# Reading a minibinder's interface with a bacterial HI0074 protein

Our target is a bacterial nucleotidyltransferase substrate binding protein of the HI0074 family: MAIDRLQFYLKEAQNHVERLNDVLERLKPLYPLNTNKFNVLTSSQKDMLDTLAFRFSKLQDLLGSRIFREFLNHTGYITEGKTFLELLREIEKEGIIDIDTWSQFRKIRNLIAHDYPDELSEKIEAINFLIENAPVLIKVVEKIEDKAYR

Our starting design is a minibinder of 93 residues: SEEFDLSKYDFDKLGGLETGGEDSPADKELNKIIDDFLDFLEKNYTIPPAFRKELKSFIKEHAKDKIPTSREDRKEKMEDLLVFIQDVVAEEQ

Co-folded model of the target and the binder:
Amino acid sequence: MAIDRLQFYLKEAQNHVERLNDVLERLKPLYPLNTNKFNVLTSSQKDMLDTLAFRFSKLQDLLGSRIFREFLNHTGYITEGKTFLELLREIEKEGIIDIDTWSQFRKIRNLIAHDYPDELSEKIEAINFLIENAPVLIKVVEKIEDKAYR
Amino acid sequence: SEEFDLSKYDFDKLGGLETGGEDSPADKELNKIIDDFLDFLEKNYTIPPAFRKELKSFIKEHAKDKIPTSREDRKEKMEDLLVFIQDVVAEEQ
């Protein structure tokens, strides 16, 4: 394949970005959620929250499992044999995302994978974090595209 | 799924991480937390000695950069960091 693998994975990432942008625009009037708003969510609004959580998780997984390594390869960094922590340090040095922000996104992704906390206020807090921070994750994709191809 | 218990450590001491040097009270408390945490992980995961050294270096560097001087957040920020490292270790298995 003469085409770089980074461009291949970024095309998949853009599908998640498109869906995230759509649901974020529709969820914006609901932000910030509280108990009262949560208790009166329509079925359609619940579907939008599920889409947000799913696409956030898929995008973060794709970045961490494929795109970060391929981006660093694209810049000339030798990634073979490197641990994820070594890659993450280089991603931070490139100005893509800092480690603290990435770890907070990972924490939320793990909460989503375990179907959120049982306690309602903690669940709402996690959902509000997703709404606030999905644009940050989208920006990570944009930064990678800009640095790799512009 | 298992949690490392942070309740026994003195998070007030960690307020000096940015200004303290090697063997400062802050550095000593941080090393105690890190060593106990890595011992905890080794009960549940296989961690080669070189990887353990890398983990310790990463935790120290990140804690010095990111743990706030405000005491309200120190324990929470340390917990978040250690949970992240545990997830990384679990996925490297």
């Amino acid at each position: 394949m003469a085409i770089d693998r980074l461009q291949f994975y970024l095309k998949e990432a853009q599908n998640h970005v498109e869906r995230l942008n759509d649901v974020l625009e529709r969820l914006k009037p609901l932000y910030p959620l509280n108990t009262n708003k949560f208790n009166v969510l329509t079925s359609s609004q619940k579907d939008m929250l599920d889409t947000l959580a799913f696409r956030f998780s898929k995008l973060q997984d794709l970045l961490g499992s494929r795109i970060f390594r391929e981006f660093l390869n694209h810049t000339g960094y030798i990634t073979e044999g490197k641990t994820f922590l070594e890659l993450l340090r280089e991603i931070e040095k490139e100005g893509i995302i800092d480690i603290d922000t990435w770890s907070q996104f990972r924490k939320i992704r793990n909460l989503i994978a375990h179907d959120y906390p049982d306690e309602l206020s903690e669940k709402i807090e996690a959902i509000n974090f997703l709404i606030e921070n999905a644009p940050v994750l989208i920006k990570v994709v944009e930064k990678i595209e800009d640095k790799a191809y512009r | 799924s298992e949690e490392f218990d942070l309740s026994k450590y003195d998070f007030d001491k960690l307020g000096g991480l940015e200004t303290g040097g090697e063997d400062s009270p802050a550095d000593k408390e941080l090393n105690k937390i890190i060593d106990d945490f890595l011992d905890f992980l080794e009960k549940n995961y296989t961690i080669p000695p070189a990887f353990r050294k890398e983990l310790k270096s990463f935790i120290k560097e990140h804690a010095k950069d990111k743990i706030p001087t405000s005491r309200e957040d120190r324990k929470e920020k340390m917990e978040d960091l250690l949970v992240f490292i545990q997830d990384v270790v679990a996925e490297e298995q």

The site is mostly helical. The target offers a hydrophobic patch made of Leu85, Leu88, Ile99 and Trp102. Around it lie the acidic Glu86, Glu92, Asp98 and Asp100, the basic Arg89, Arg106 and Lys107, and polar residues such as Thr83 and Asn110. The binder meets this surface with helix 3, helix 4 and the loop between them.

Every structure and outcome here is computed, and none has been tested in the laboratory. We compare each variant with the incumbent, the best design so far, on which it is built.

## Helix 4 and the side chains around it

We begin on the binder's helix 4 with Phe84Leu, and predicted affinity is higher. The phenylalanine lies across target Leu85, Leu88, Trp102, Ser103 and Arg106, whereas the leucine rests only on Leu88. Elsewhere, binder Lys77 gains a salt bridge to target Asp100, binder Lys66 leaves that aspartate, and binder Glu91 loses its bridge to target Arg106. The smaller side chain may let the helix settle differently. This variant becomes the incumbent.

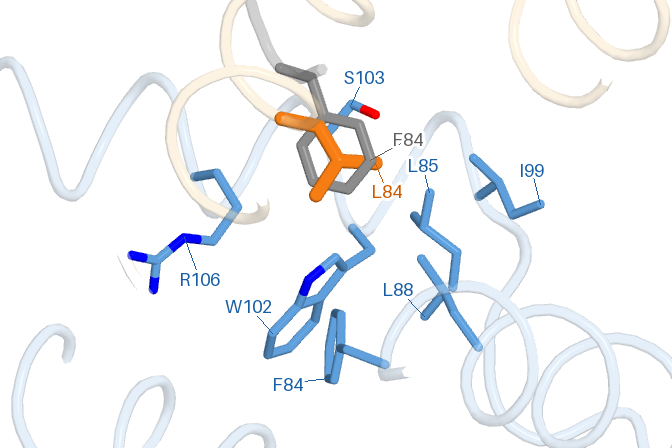
Phe84Leu near target Leu85, Leu88 and Trp102, with the old side chain gray, the new one orange and target residues blue. Dashes in these pictures mark polar contacts in a single prediction; the text goes by what most predictions agree on, which may be fewer bonds.

Glu61Ile + Lys77His ranks far lower. In the incumbent, Glu61 on helix 3 pairs with target Arg89, and Lys77 on helix 4 with target Asp100. Isoleucine has no charge and histidine is mostly neutral, so both attractions are probably lost. The variant has no reliable placement on the target, and we cannot divide the blame.

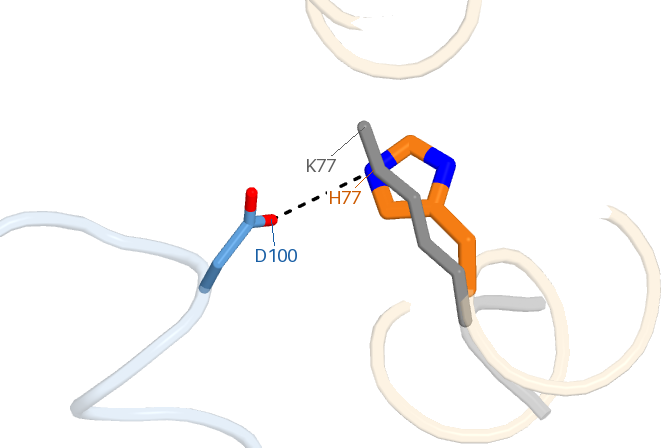
Lys77His beside target Asp100.

With Lys66Val + Leu84Phe, predicted affinity is much lower. The binder's loop residue Lys66 has no lasting contact in the incumbent, while its Leu84 touches target Leu88. Restoring the ring plausibly undoes the earlier gain. Yet the starting design does dock with phenylalanine, and this variant's docking is uncertain, so the loop valine may contribute too.

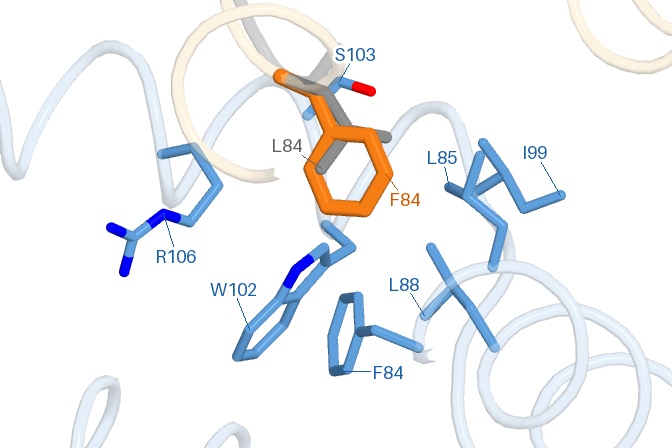
Leu84Phe, overlaid on the earlier design's pose, among target Leu85, Leu88, Trp102 and Arg106.

Now take Lys77Asn alone, which ranks far lower. The binder's long, positive lysine reaches target Asp100; with a short, neutral asparagine, no dependable complex emerges. Because nothing else is substituted, we have good reason to infer that this charge pair helps seat helix 4.

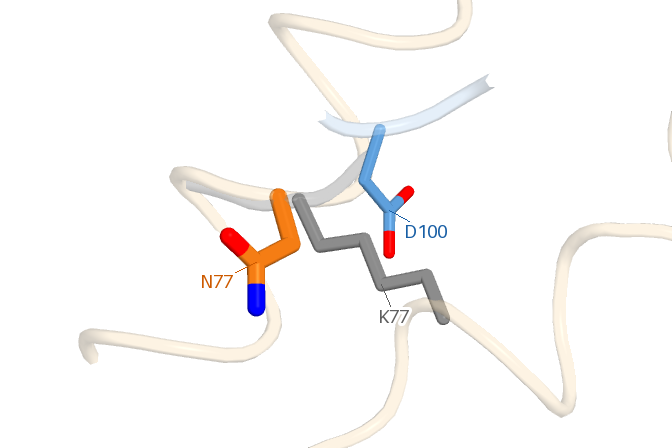
Lys77Asn, overlaid on the earlier design's pose, with target Asp100.

Phe58Asp + Asp87Tyr also ranks far below the incumbent. Phe58, on binder helix 3, lies against target Leu85, Arg89 and Ile99. Asp87, on helix 4, forms a salt bridge with target Arg106 and a hydrogen bond with Asn110. We are putting a charge on a greasy surface and a bulky ring in a polar site, and either could explain why the binder finds no clear position.

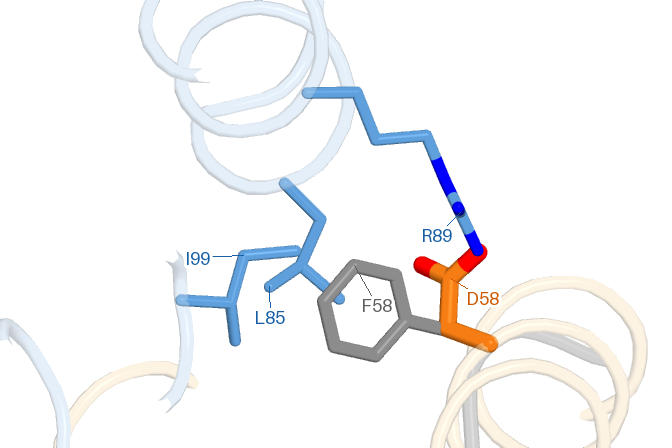
Phe58Asp, overlaid on the earlier design's pose, facing target Leu85, Arg89 and Ile99.

For Asp87Gln by itself, predicted affinity is again far lower. Glutamine can still make hydrogen bonds, but it is longer than aspartate and cannot form the salt bridge to target Arg106. The modelled complex becomes unreliable, which suggests that polarity is not enough here: the charge, the short reach or both seem to matter.

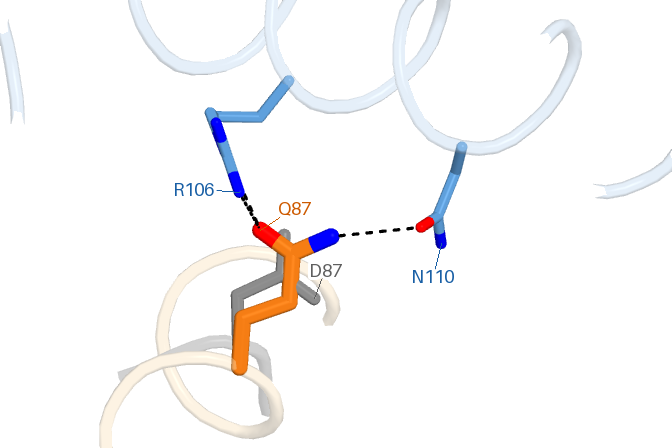
Asp87Gln with target Arg106 and Asn110.

Lys77His + Val83Thr, both on helix 4, ranks much lower. Binder Val83 only grazes target Arg106, Lys107 and Asn110, and threonine adds a hydroxyl at similar size. We have no trustworthy structure from which to read new contacts. Losing the lysine's bridge to target Asp100 could be sufficient, as Lys77Asn suggests, so we learn little about the threonine.

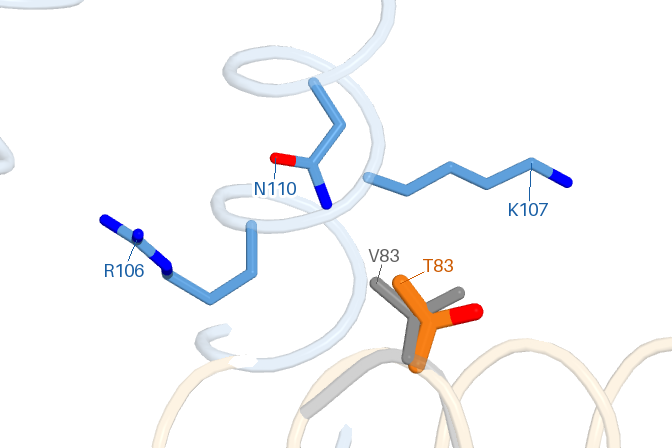
Val83Thr, overlaid on the earlier design's pose, near target Arg106, Lys107 and Asn110.

## Helix 3 and the hydrophobic patch

On helix 3, Ser57Glu + His62Met gives a far lower predicted affinity. Binder Ser57 has no persistent partner, but His62 leans on target Ile99 and hydrogen-bonds to Asp100. Methionine cannot donate that bond, and the glutamate adds negative charge to a helix that faces several target acids. With the variant's placement unresolved, both remain possible causes.

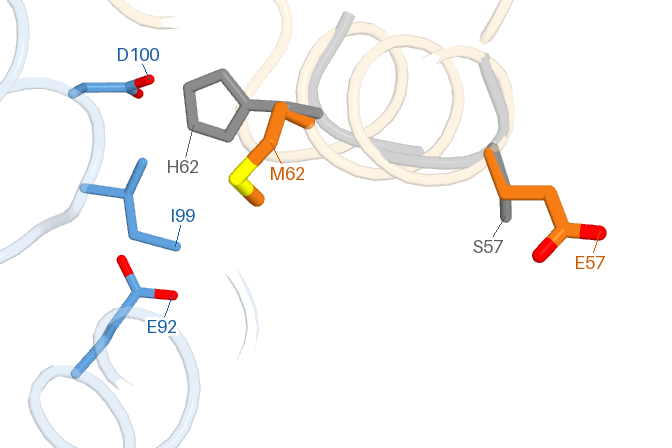
Ser57Glu + His62Met with target Glu92, Ile99 and Asp100.

His62Val + Asp65Lys ranks higher. The valine keeps the contact with target Ile99 while giving up the hydrogen bond to Asp100, so that bond is dispensable in this setting. In the binder's loop, Asp65 has no regular partner, whereas Lys65 forms a salt bridge with target Glu92. Turning a negative charge positive beside an acidic surface is an appealing explanation, although the pair does not isolate it. Both substitutions are carried forward.

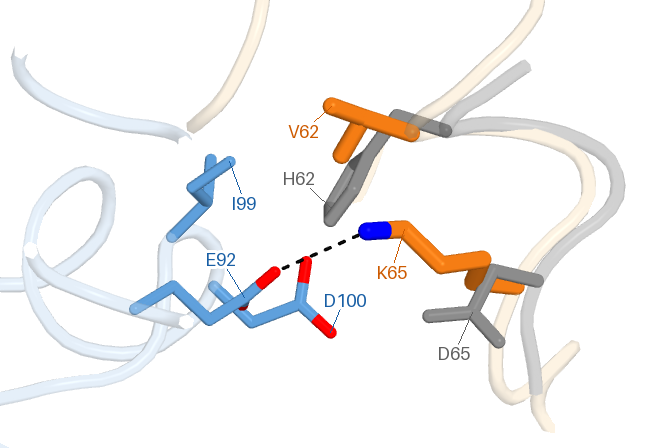
His62Val + Asp65Lys beside target Glu92, Ile99 and Asp100.

Next comes Phe58Tyr + Val83Asp, whose predicted affinity is much lower. Tyrosine adds a hydroxyl to the binder ring that sits on target Leu85, Arg89 and Ile99, and burying it may be costly. Binder Val83 now rests against target Arg106, so aspartate might look like a good match. Even so, the pair yields no convincing bound arrangement, and either substitution could be responsible.

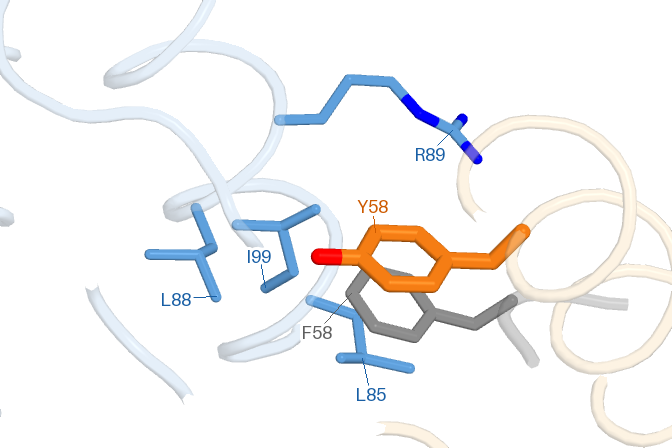
Phe58Tyr among target Leu85, Leu88, Arg89 and Ile99.

Phe58Glu + Asp80Gln ranks far lower as well. Glutamate brings a charge to the ring's largely hydrophobic site. On helix 4, glutamine replaces an aspartate that touches target Ser103 and Gln104 and pairs with Lys107. The binder can no longer be placed with confidence. Each replacement of its Phe58 has fared badly, though always in company, so the case for that ring is circumstantial.

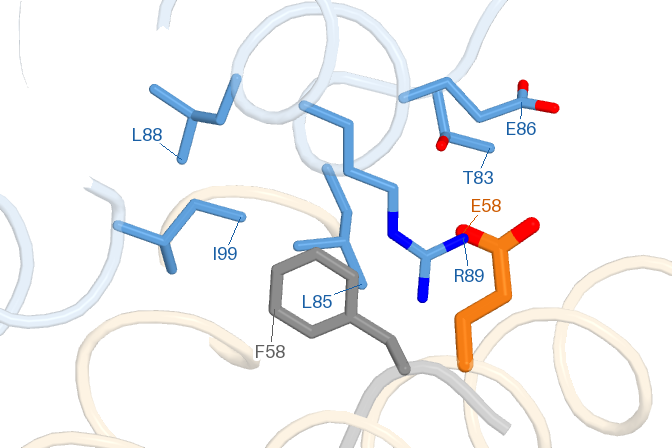
Phe58Glu near target Leu85, Glu86, Arg89 and Ile99.

Glu54Asp shortens a helix 3 side chain by one carbon, and the variant ranks lower. The glutamate touches and hydrogen-bonds to target Thr83, despite the like charge of target Glu86 nearby. The aspartate holds no steady contact. We can infer that reach matters, since the charge is unchanged.

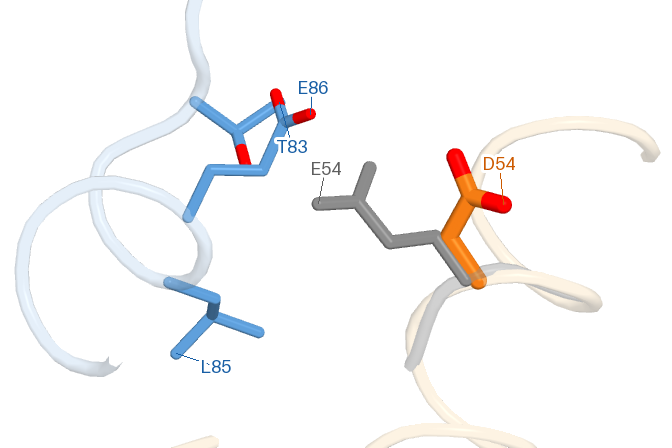
Glu54Asp with target Thr83, Leu85 and Glu86.

With Leu84Ser, predicted affinity is far lower. In this incumbent, the binder's leucine only brushes target Leu88, Ile99, Trp102, Ser103 and Arg106, yet serine leaves the docking undefined. Consider the side chains together: leucine outranks both the larger phenylalanine and the small, polar serine. The position seems to need a medium-sized hydrophobic group, however light its contacts look.

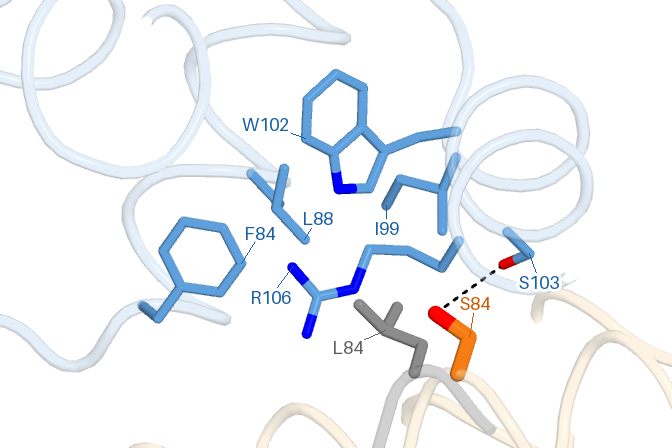
Leu84Ser facing target Leu88, Ile99, Trp102 and Ser103.

## The charged rim and the connecting loop

Glu79Asp + Asp80Asn, on helix 4, ranks higher. Binder position 79 keeps its salt bridge to target Lys107 with the shorter acid. Position 80 loses its own bridge to that lysine but stays against target Ser103 and Gln104. Perhaps a single acid satisfies the lysine and a neutral amide suits the polar surface beside it, but the contacts do not settle the reason. The pair joins the incumbent.

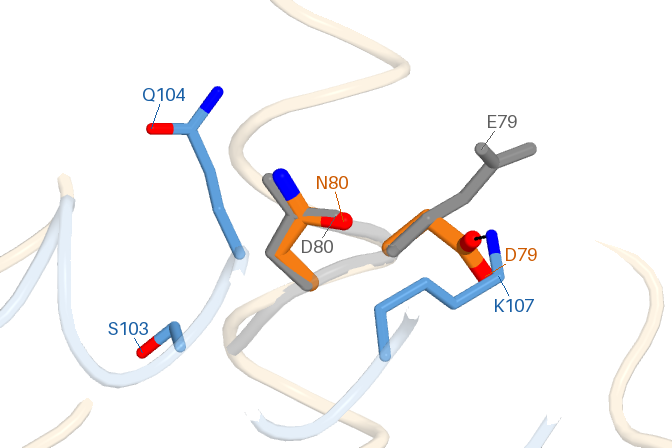
Glu79Asp + Asp80Asn beside target Ser103, Gln104 and Lys107.

For Lys65Leu + Asn80Glu, predicted affinity is much lower. Leucine cannot maintain the loop's salt bridge to target Glu92. Glutamate puts a longer, charged side chain where the binder's asparagine fits against target Ser103 and Gln104, not far from Asp100. Both changes make the binder more negative, which may matter, but the resulting complex is too uncertain to tell us.

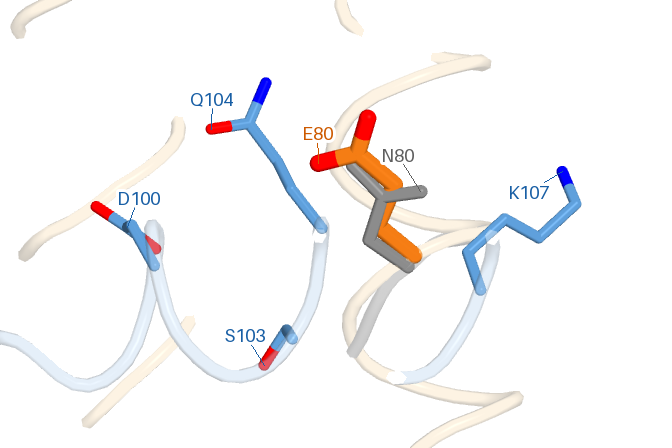
Asn80Glu, overlaid on the earlier design's pose, with target Asp100, Ser103, Gln104 and Lys107.

Val62Arg ranks lower. Locally it looks attractive, because the arginine on helix 3 still touches target Ile99 and adds salt bridges to Glu92 and Asp100. But follow its neighbours: binder Lys65 loses its bridge to target Glu92, binder Lys66 loses the bridge it now makes to target Asp98, and binder Lys77 stops resting against target Asp100. The arginine appears to compete for acids that the lysines already serve.

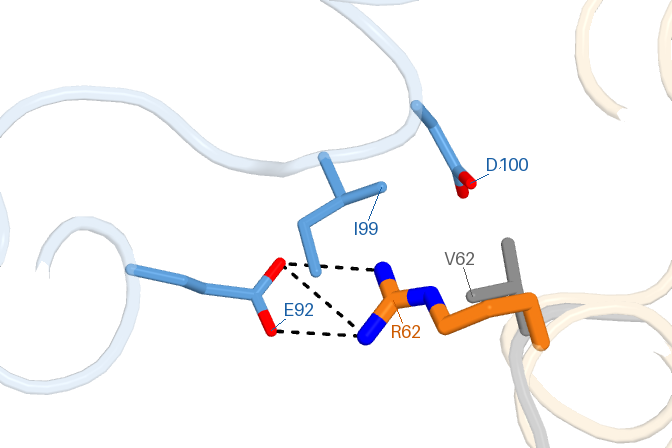
Val62Arg with target Glu92, Ile99 and Asp100.

Leu82Phe leaves predicted affinity about the same. Although this position is on binder helix 4, neither side chain makes a sustained contact with the target, which probably explains why the larger hydrophobic group is tolerated. The incumbent keeps its leucine.

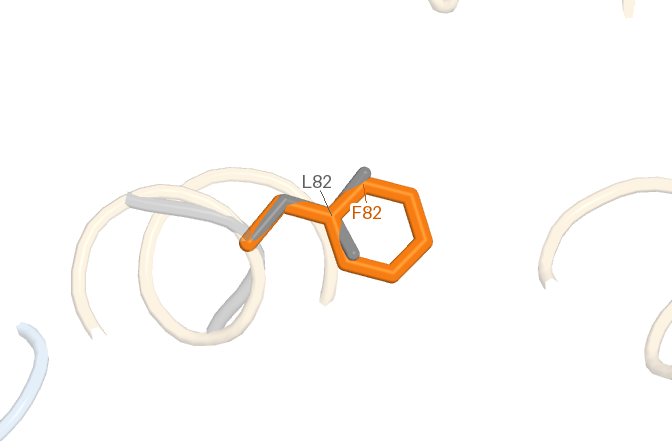
Leu82Phe, with no target residue close enough to be drawn.

Val62His + Lys66Phe ranks far lower. Histidine touches target Ile99 as valine does, without recovering its earlier hydrogen bond to Asp100. In the loop, phenylalanine gives up the lysine's salt bridge to target Asp98 and finds no stable partner. Binder Asn80 gains a hydrogen bond to target Lys107, evidently too little to compensate. The lost bridge is a likely cost, though the histidine may share responsibility.

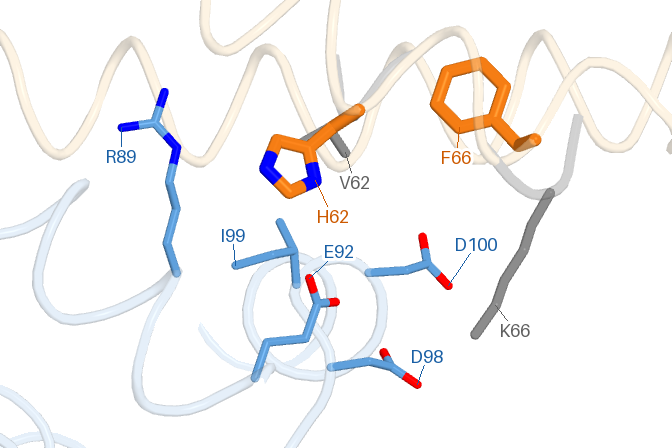
Val62His + Lys66Phe near target Glu92, Asp98, Ile99 and Asp100.

## The interface as a whole

The best design carries Phe84Leu + His62Val + Asp65Lys + Glu79Asp + Asp80Asn. It ranks far higher than the start, and its interface is modelled with confidence.

Here is its sequence: SEEFDLSKYDFDKLGGLETGGEDSPADKELNKIIDDFLDFLEKNYTIPPAFRKELKSFIKEVAKKKIPTSREDRKEKMDNLLVLIQDVVAEEQ

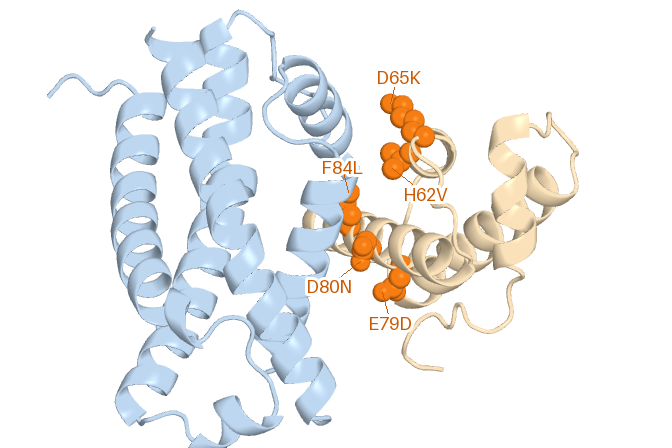
The whole final complex, with the target pale blue, the binder pale orange and side chains that differ from the start as orange spheres.

So what does this target want? At the centre, the predictions favor hydrophobic side chains of fitting size: binder Phe58 against target Leu85, Arg89 and Ile99, binder Val62 on target Ile99, and binder Leu84 on target Leu88. The binder's Ile85 and Val88 also cover target Leu85, though no variant tests them.

Around that centre, they favor complementary charges. The binder's Lys65, Lys66 and Lys77 meet target Glu92, Asp98 and Asp100, while its Glu61, Asp79 and Asp87 meet target Arg89, Lys107 and Arg106. Binder Glu54 reaches target Thr83, and a neutral Asn80 lies against target Ser103 and Gln104. The evidence is firmest for binder Glu54, Lys77, Leu84 and Asp87, each tested alone.

The predictions argue against neutralizing binder positions 77 or 87, shortening the acid at 54, or making 84 either aromatic or small and polar. More tentatively, they disfavor polar groups at 58 and hydrophobic replacements for the loop lysines. They also disfavor arginine at 62, where new salt bridges appear to come at the expense of those its neighbours already make.